Engineer: How does a nanobody grip a helical surface that mixes greasy side chains with charges of both signs? Our target is an Hpt domain-containing protein from Tabrizicola.

Target sequence: MQRIDPLPHRFDRDRFLRLIELVGPEMAPTLLAQLVADLGDCNRRMTAGCETADWALLRETSHDLIALGGSCGAMELQDLAQQLNSAAHEQDHGGLERLAPVVASQITALLALIRATPETGPVPW

Starting nanobody, numbered sequentially along the chain: QVQLQESGGGLVQPGGSLRLSCAASGTDRFILAMGWYRQAPGKERELVASIDFDGDTDYAESVEGRFTISRDNVKNTLYLQMNSLKPEDTAMYYCRDYGGRSWGQGTQVTVSS

Modelled complex:
């Protein structure tokens, strides 16, 4: 019972499953591991960018999150990443402070969903 | 690591066209989405266009209607067709593998009389 965490908000399950279908069962474990590593790296980069006010790093990280969120069907994460990108372009400290925790929460939810995704067979979520 | 190699830049007159290519090679990493960025001297890199695994595209307002991004999944190649070029399109153009943080080395586009 412990594996069920809150799903990412506005999750498009069909889009995520289509991505997995595209790569096929032999490559799905590699894709899932790649997604976990990339999302974790984005979360670390966002934290570092916020701590040092590194706007260029935040812009690059938000672009990566837009693509990762959209590709995985995490549509709220994608929208939040677009807002984070805008805040980074405008050097909006207040916006960054409001957005970063929410982006991190959605990354965490998506990571939990990906980690719960079996290599084969039906999904539990 | 994915290796990215841009080509197709050059000198062109206003109103002309160029087609950029970005060849991806290297590891077995899946390329979920790719994009073109450009950087003029003294400016920040800006997103020009992106395309995901499903073929969905997005464009900067300054290039919409003039530029077309596409990808060939068999060749692992990203393209940018640039039409109706303007002097403000002059920049170094880079391709990028999103999520993986890979950048190409760039190809120069110069639009000048």
């Amino acid at each position: 019972m412990q594996r069920i965490d809150p799903l990412p908000h506005r999750f498009d399950r069909d889009r995520f499953l289509r991505l997995i279908e595209l790569v096929g069962p032999e490559m799905a474990p590699t894709l899932l591991a790649q997604l976990v590593a990339d999302l974790g790296d984005c979360n670390r980069r966002m934290t570092a960018g916020c701590e040092t006010a590194d706007w260029a790093l935040l812009r690059e990280t938000s672009h990566d999150l837009i693509a990762l969120g959209g590709s995985c069907g995490a549509m709220e994460l994608q929208d939040l990443a677009q807002q984070l990108n805008s805040a980074a372009h405008e050097q909006d400290h207040g916006g960054l402070e409001r957005l970063a925790p929410v982006v991190a929460s959605q990354i965490t939810a998506l990571l939990a969903l990906i980690r719960a995704t079996p290599e084969t067979g039906p999904v539990p979520w | 690591q994915v290796q990215l190699q841009e080509s197709g830049g050059g000198l062109v007159q206003p109103g002309g066209s160029l087609r950029l290519s970005c060849a991806a090679s290297g590891t077995d990493r899946f390329i979920l989405a790719m994009g073109w960025y450009r950087q003029a001297p003294g400016k920040e890199r800006e997103l020009v266009a992106s395309i995901d695994f499903d073929g969905d595209t997005d464009y900067a307002e300054s290039v919409e209607g003039r530029f077309t991004i596409s990808r060939d999944n068999v060749k692992n190649t990203l393209y940018l067709q640039m039409n109706s070029l303007k002097p403000e399109d002059t920049a170094m153009y880079y391709c990028r593998d999103y999520g993986g943080r890979s950048w190409g080395q760039g190809t120069q586009v110069t639009v000048s009389s």

Analyst: All structures and binding effects here are model predictions, and experiments might show something different.

Engineer: The first mutant is F to H at position 30, in CDR1. F30 rests against target V23, M27, T30 and L31, with a backbone hydrogen bond to Q34.

Analyst: It is far inferior by the score and has no reliable pose. Histidine is probably too polar for this greasy patch.

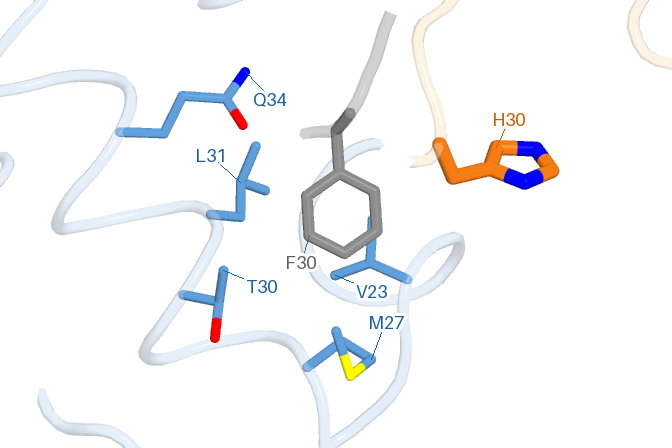
F to H at position 30 is overlaid on the earlier pose near target V23, M27 and L31, with the old side chain gray, the new orange and the target blue. Only one of the repeated predictions is pictured each time, with dashes for its possible hydrogen bonds; a bond that most other predictions lack is treated as absent in the text.

Engineer: What about L to R at position 32 with D to N at position 52? L32 contacts target L19 and S71; D52, in CDR2, pairs with target R15.

Analyst: A large predicted loss, again without a trustworthy pose. Burying a charge or removing a salt bridge could each be responsible.

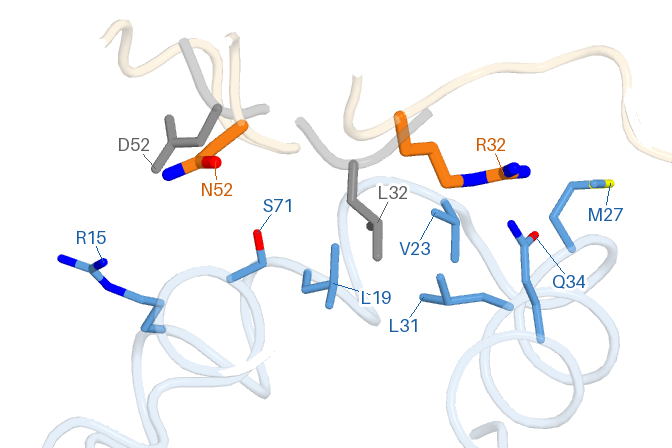
L to R at position 32 and D to N at position 52, near target R15, L19 and S71.

Engineer: Now L to T at position 32, beside target L19, with D to Y at position 54, which bridges to target R15 and R18?

Analyst: The modelled interaction gets weaker. T32 only grazes the target, while Y54 lies against those arginines and hydrogen-bonds to the target backbone. That seemingly cannot repay the lost leucine packing and charge pairing.

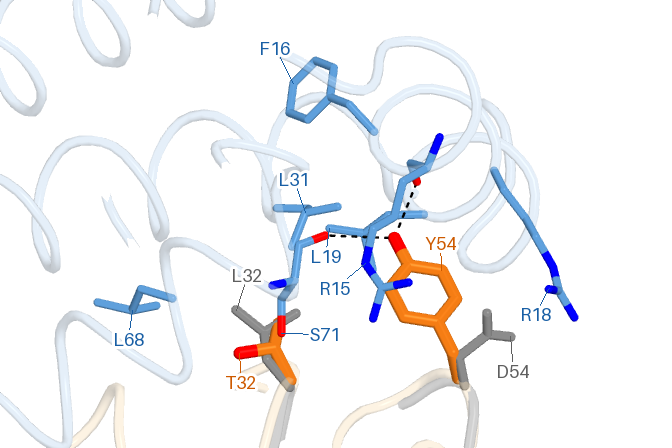
L to T at position 32 and D to Y at position 54, near target R15, R18 and L19.

Engineer: And D to E at position 52, the partner of target R15, with Y to I at position 98, which sits in CDR3 against target A67?

Analyst: The score is essentially level, so the starting design remains the current lead. E52 trades the salt bridge for a hydrogen bond to target S71, and I98 makes little contact.

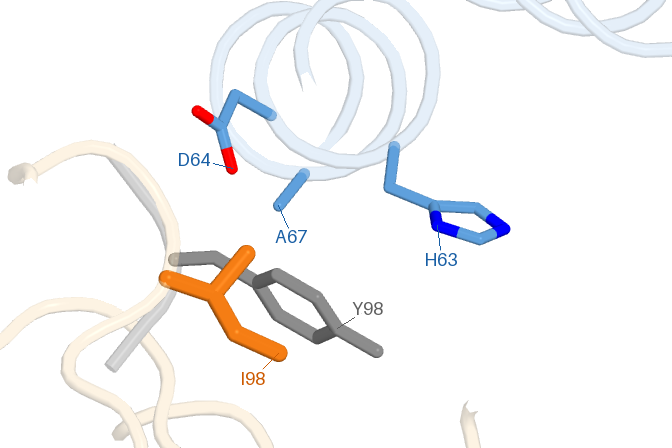
Y to I at position 98, near target H63, D64 and A67.

Engineer: Next is R to A at position 29 with G to L at position 99. R29 lies along target Q34 and pairs with D38; the G99 backbone bonds to target D64.

Analyst: A predicted loss. A29 has no stable contact, and L99 meets target L35 but gives up the D64 bond. Either change could be the cause.

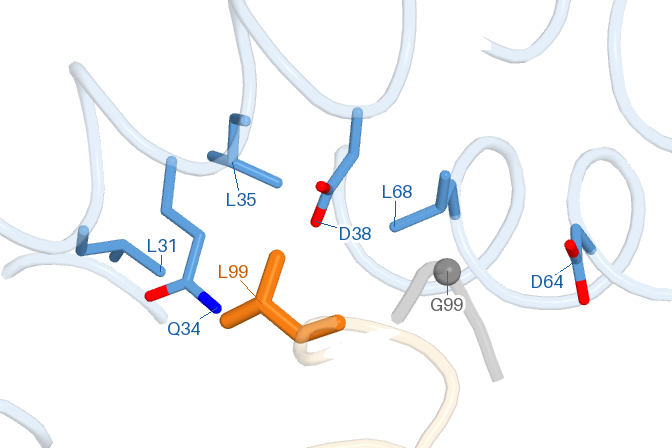
G to L at position 99, near target L35, D38 and D64.

Engineer: What about F to W at position 53, in CDR2? F53 nestles against target R15, L19, L22 and S71.

Analyst: This mutant is superior by the score and becomes the current lead. W53 keeps those contacts, reaches target R18 and hydrogen-bonds to the S71 backbone. The larger ring, with its NH donor, likely fits better.

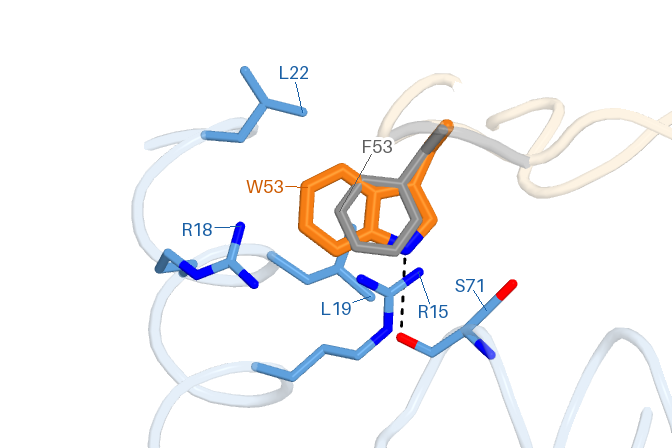
F to W at position 53, near target R15, R18, L19, L22 and S71.

Engineer: Then W to L at position 53, replacing the ring that spans target R15 to L22 and S71?

Analyst: The modelled interaction gets much weaker. L53 reaches only target L22, and binder D54 loses its bridge to R15. Greasiness without a broad ring appears insufficient.

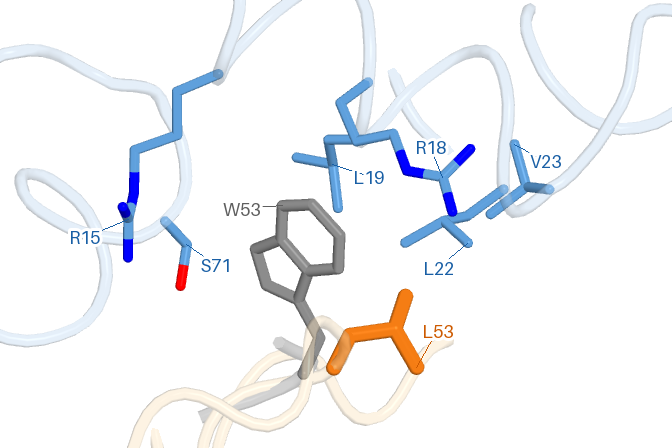
W to L at position 53, near target R15, L19 and L22.

Engineer: How about G to A at position 99 with R to K at position 101? In the current lead, G99 brushes target D38, D64 and L68, while R101 pairs with target D41 and lies against R45.

Analyst: No clear predicted change, so neither is kept. A99 skims target D38, and K101 preserves the D41 bridge, suggesting either positive side chain can serve.

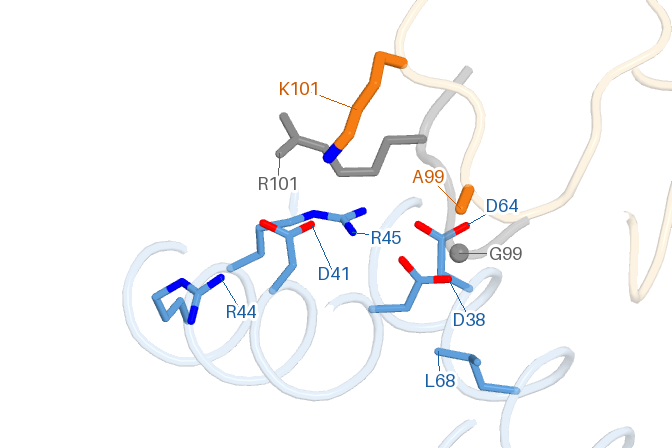
G to A at position 99 and R to K at position 101, near target D38, D41 and R45.

Engineer: Consider R to S at position 29 with Y to L at position 98. The old residues contact target Q34 and D38, and A67, respectively.

Analyst: A predicted gain, and both enter the current lead. Each new side chain touches the target only lightly, though binder G99 regains its backbone bond to D64. The contacts don't clearly explain the gain.

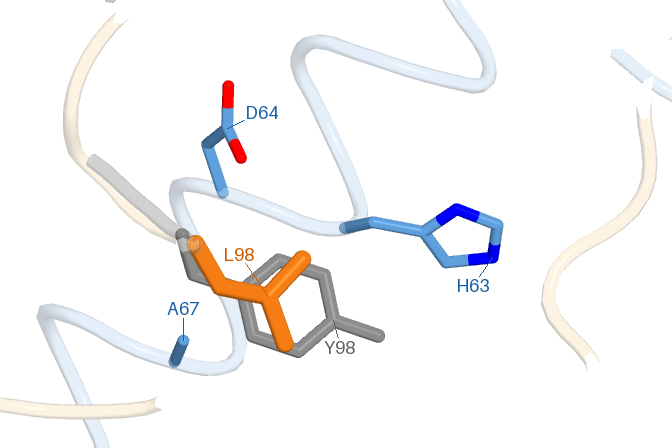
Y to L at position 98, near target H63, D64 and A67.

Engineer: And L to F at position 98, where leucine just grazes target D64 and A67?

Analyst: The score hardly moves, and leucine stays. F98 packs against target H63, D64 and A67, so extra contact here apparently buys little.

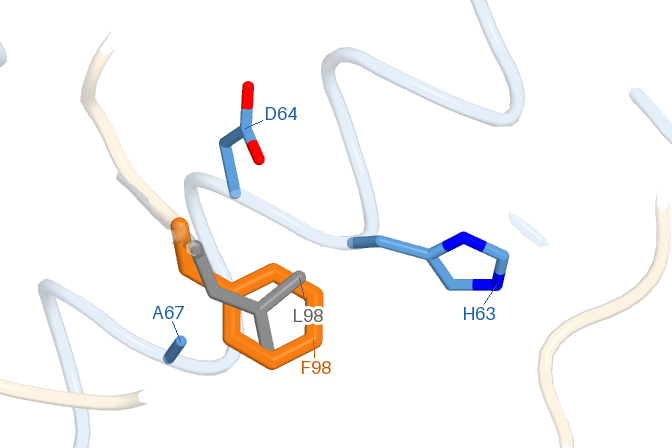
L to F at position 98, near target H63, D64 and A67.

Engineer: What of R to K at position 96 with G to N at position 99? Both old residues engage target D64, by salt bridge and backbone bond respectively.

Analyst: The mutant is far inferior by the score. K96 finds no lasting partner and N99 merely brushes target L68. Losing the hold on D64 is a plausible cause.

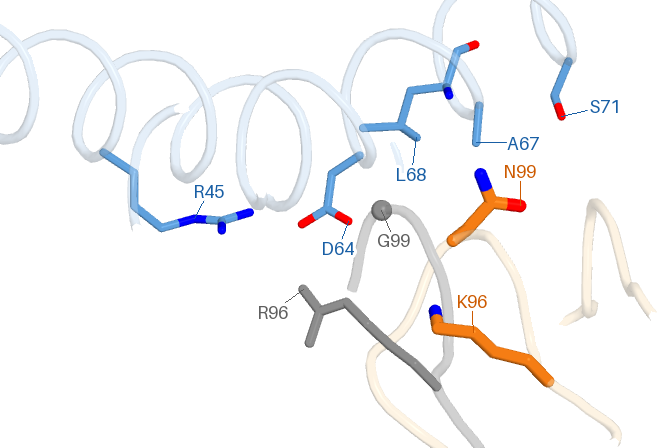
R to K at position 96 and G to N at position 99, near target D64 and L68.

Engineer: Next, L to R at position 32 with W to Y at position 53? Both old residues touch target L19 and S71.

Analyst: A large predicted loss. The pose shifts, with R32 bonding to target Q34 and Y53 moving to L35, D38 and L68. The pair seems unable to keep the original seating at L19.

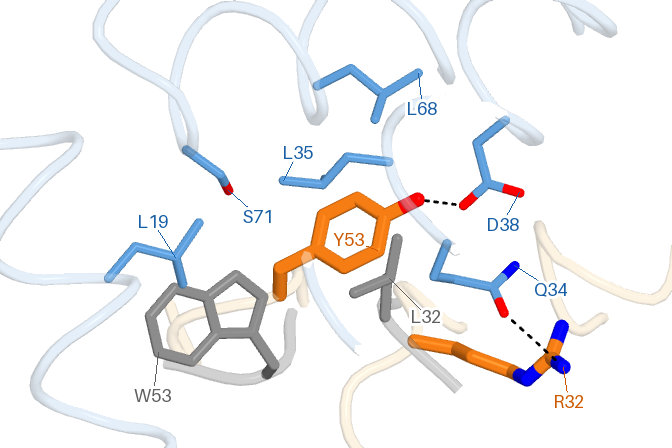
L to R at position 32 and W to Y at position 53, with the old binder overlaid on the new pose, near target L19, Q34 and D38.

Engineer: What about S to R at position 29, where serine scarcely reaches target Q34?

Analyst: The modelled interaction gets stronger, making this the current lead. R29 again lies along Q34 and pairs with target D38, likely thanks to its reach and charge. That suggests the earlier paired gain comes from L98.

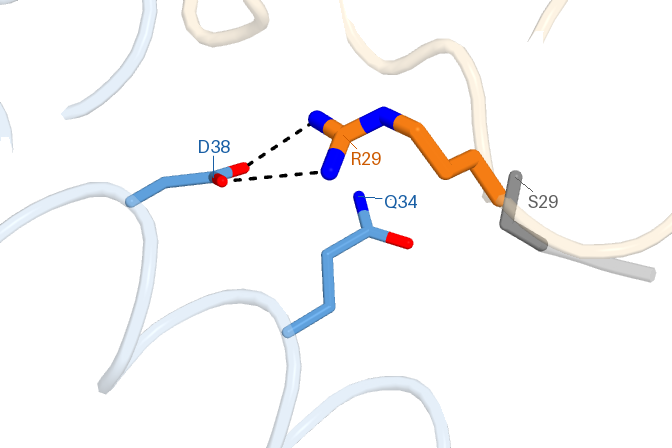
S to R at position 29, near target Q34 and D38.

Engineer: Now W to Y at position 53 with R to W at position 101? W53 covers the target patch around L19, and R101 bridges to target D41.

Analyst: Far inferior by the score. Y53 retains only target L22, while W101 packs around R45 and E60 without the D41 bridge. Both probably cost something, but their shares are unknown.

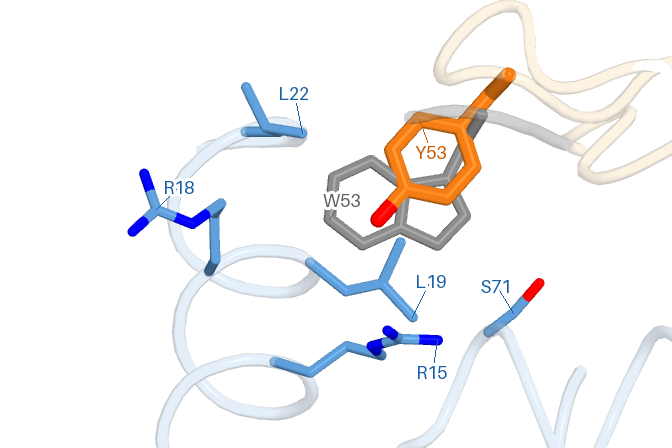
W to Y at position 53, near target R15, L19 and L22.

Engineer: And F to L at position 30, which touches target V23, M27, T30, L31 and Q34?

Analyst: The prediction is about even, and F30 stays. L30 loses V23 but keeps M27, T30, L31 and the backbone bond to Q34. Nonpolar character seems to matter more than aromaticity.

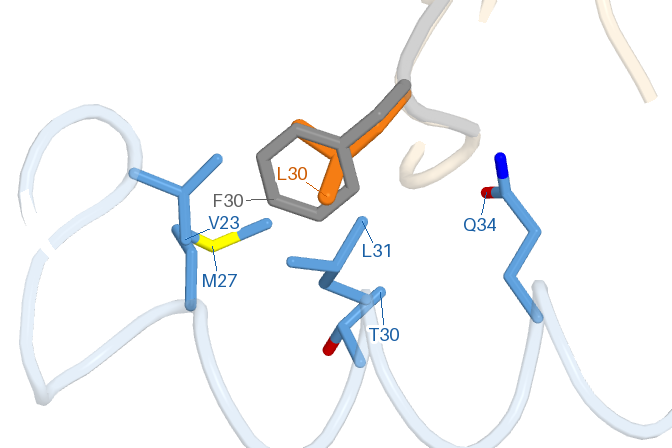
F to L at position 30, near target V23, M27 and L31.

Engineer: What about G to A at position 99 alone, where the backbone bonds to target D64?

Analyst: A predicted loss. A99 touches target L68 but loses that bond. This replacement looks neutral alongside K101, where the preceding lead already lacks the bond, so its cost may depend on context.

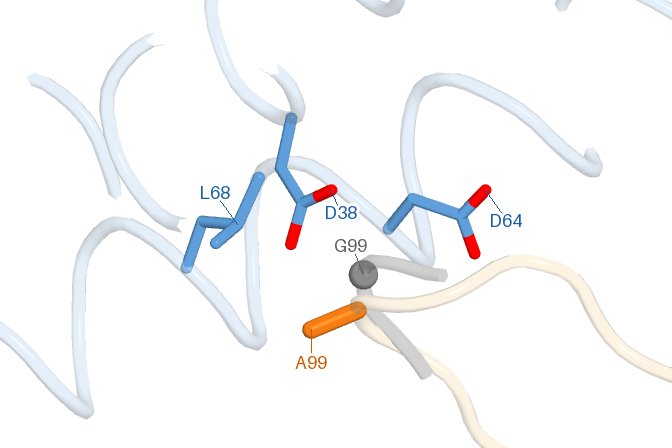
G to A at position 99, near target D38, D64 and L68.

Engineer: Then R to I at position 29, replacing the partner of target Q34 and D38?

Analyst: The modelled interaction gets much weaker, with no dependable pose. Serine also lacks the salt bridge yet is better tolerated, so a branched, greasy group may itself suit this polar spot poorly.

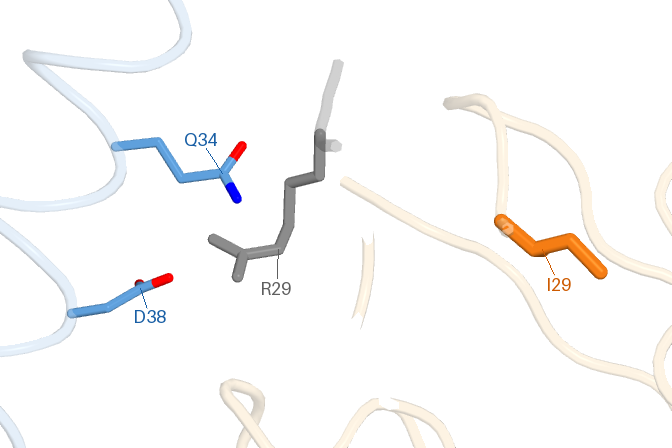
R to I at position 29, overlaid on the earlier pose near target Q34 and D38.

Engineer: And G to M at position 99, again at the backbone bond to target D64?

Analyst: A large predicted loss. M99 presses against target D38, D64 and L68 without that bond, and binder F30 loses some packing. Bulk here probably disturbs how the nanobody sits.

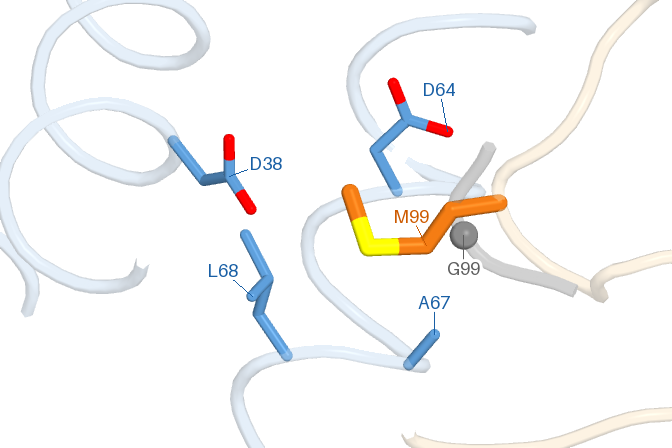
G to M at position 99, with the old binder overlaid on the new pose, near target D38, D64 and L68.

Engineer: Which design is best overall?

Analyst: The one with F to W at position 53 and Y to L at position 98, with R29 restored. It is far superior to the start by the score, and its predicted interface is confident.

Final sequence: QVQLQESGGGLVQPGGSLRLSCAASGTDRFILAMGWYRQAPGKERELVASIDWDGDTDYAESVEGRFTISRDNVKNTLYLQMNSLKPEDTAMYYCRDLGGRSWGQGTQVTVSS

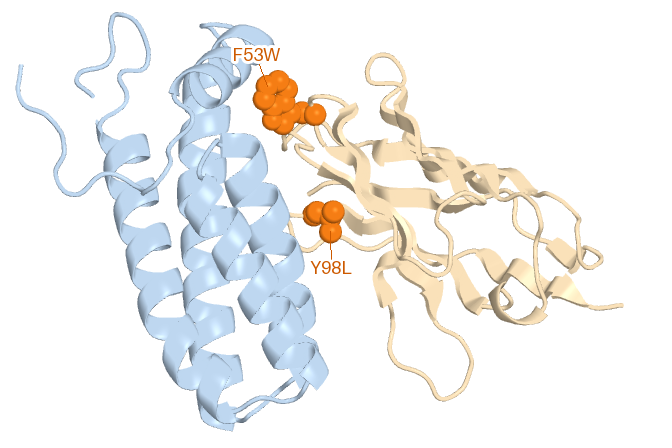
The final complex shows the target in pale blue and the binder in pale orange, with changed side chains as orange spheres.

Engineer: So what does this target want from a binder?

Analyst: The predictions favor a nonpolar center: tryptophan at binder position 53 over target L19 and L22, phenylalanine or leucine at 30 against M27 and L31, and probably leucine at 32. Leucine or phenylalanine suits 98.

Around that center, they favor complementary charges, with binder R29 facing target D38. Paired replacements give less certain support for binder D54 facing R15 and R18, R96 facing E60 and D64, and a positive residue at 101 facing D41. Glycine is preferred at 99, where the backbone meets target D64.

They argue against histidine at 30, isoleucine at 29, leucine at 53 and bulk at 99 and, more tentatively, against arginine at 32 and tyrosine at 53.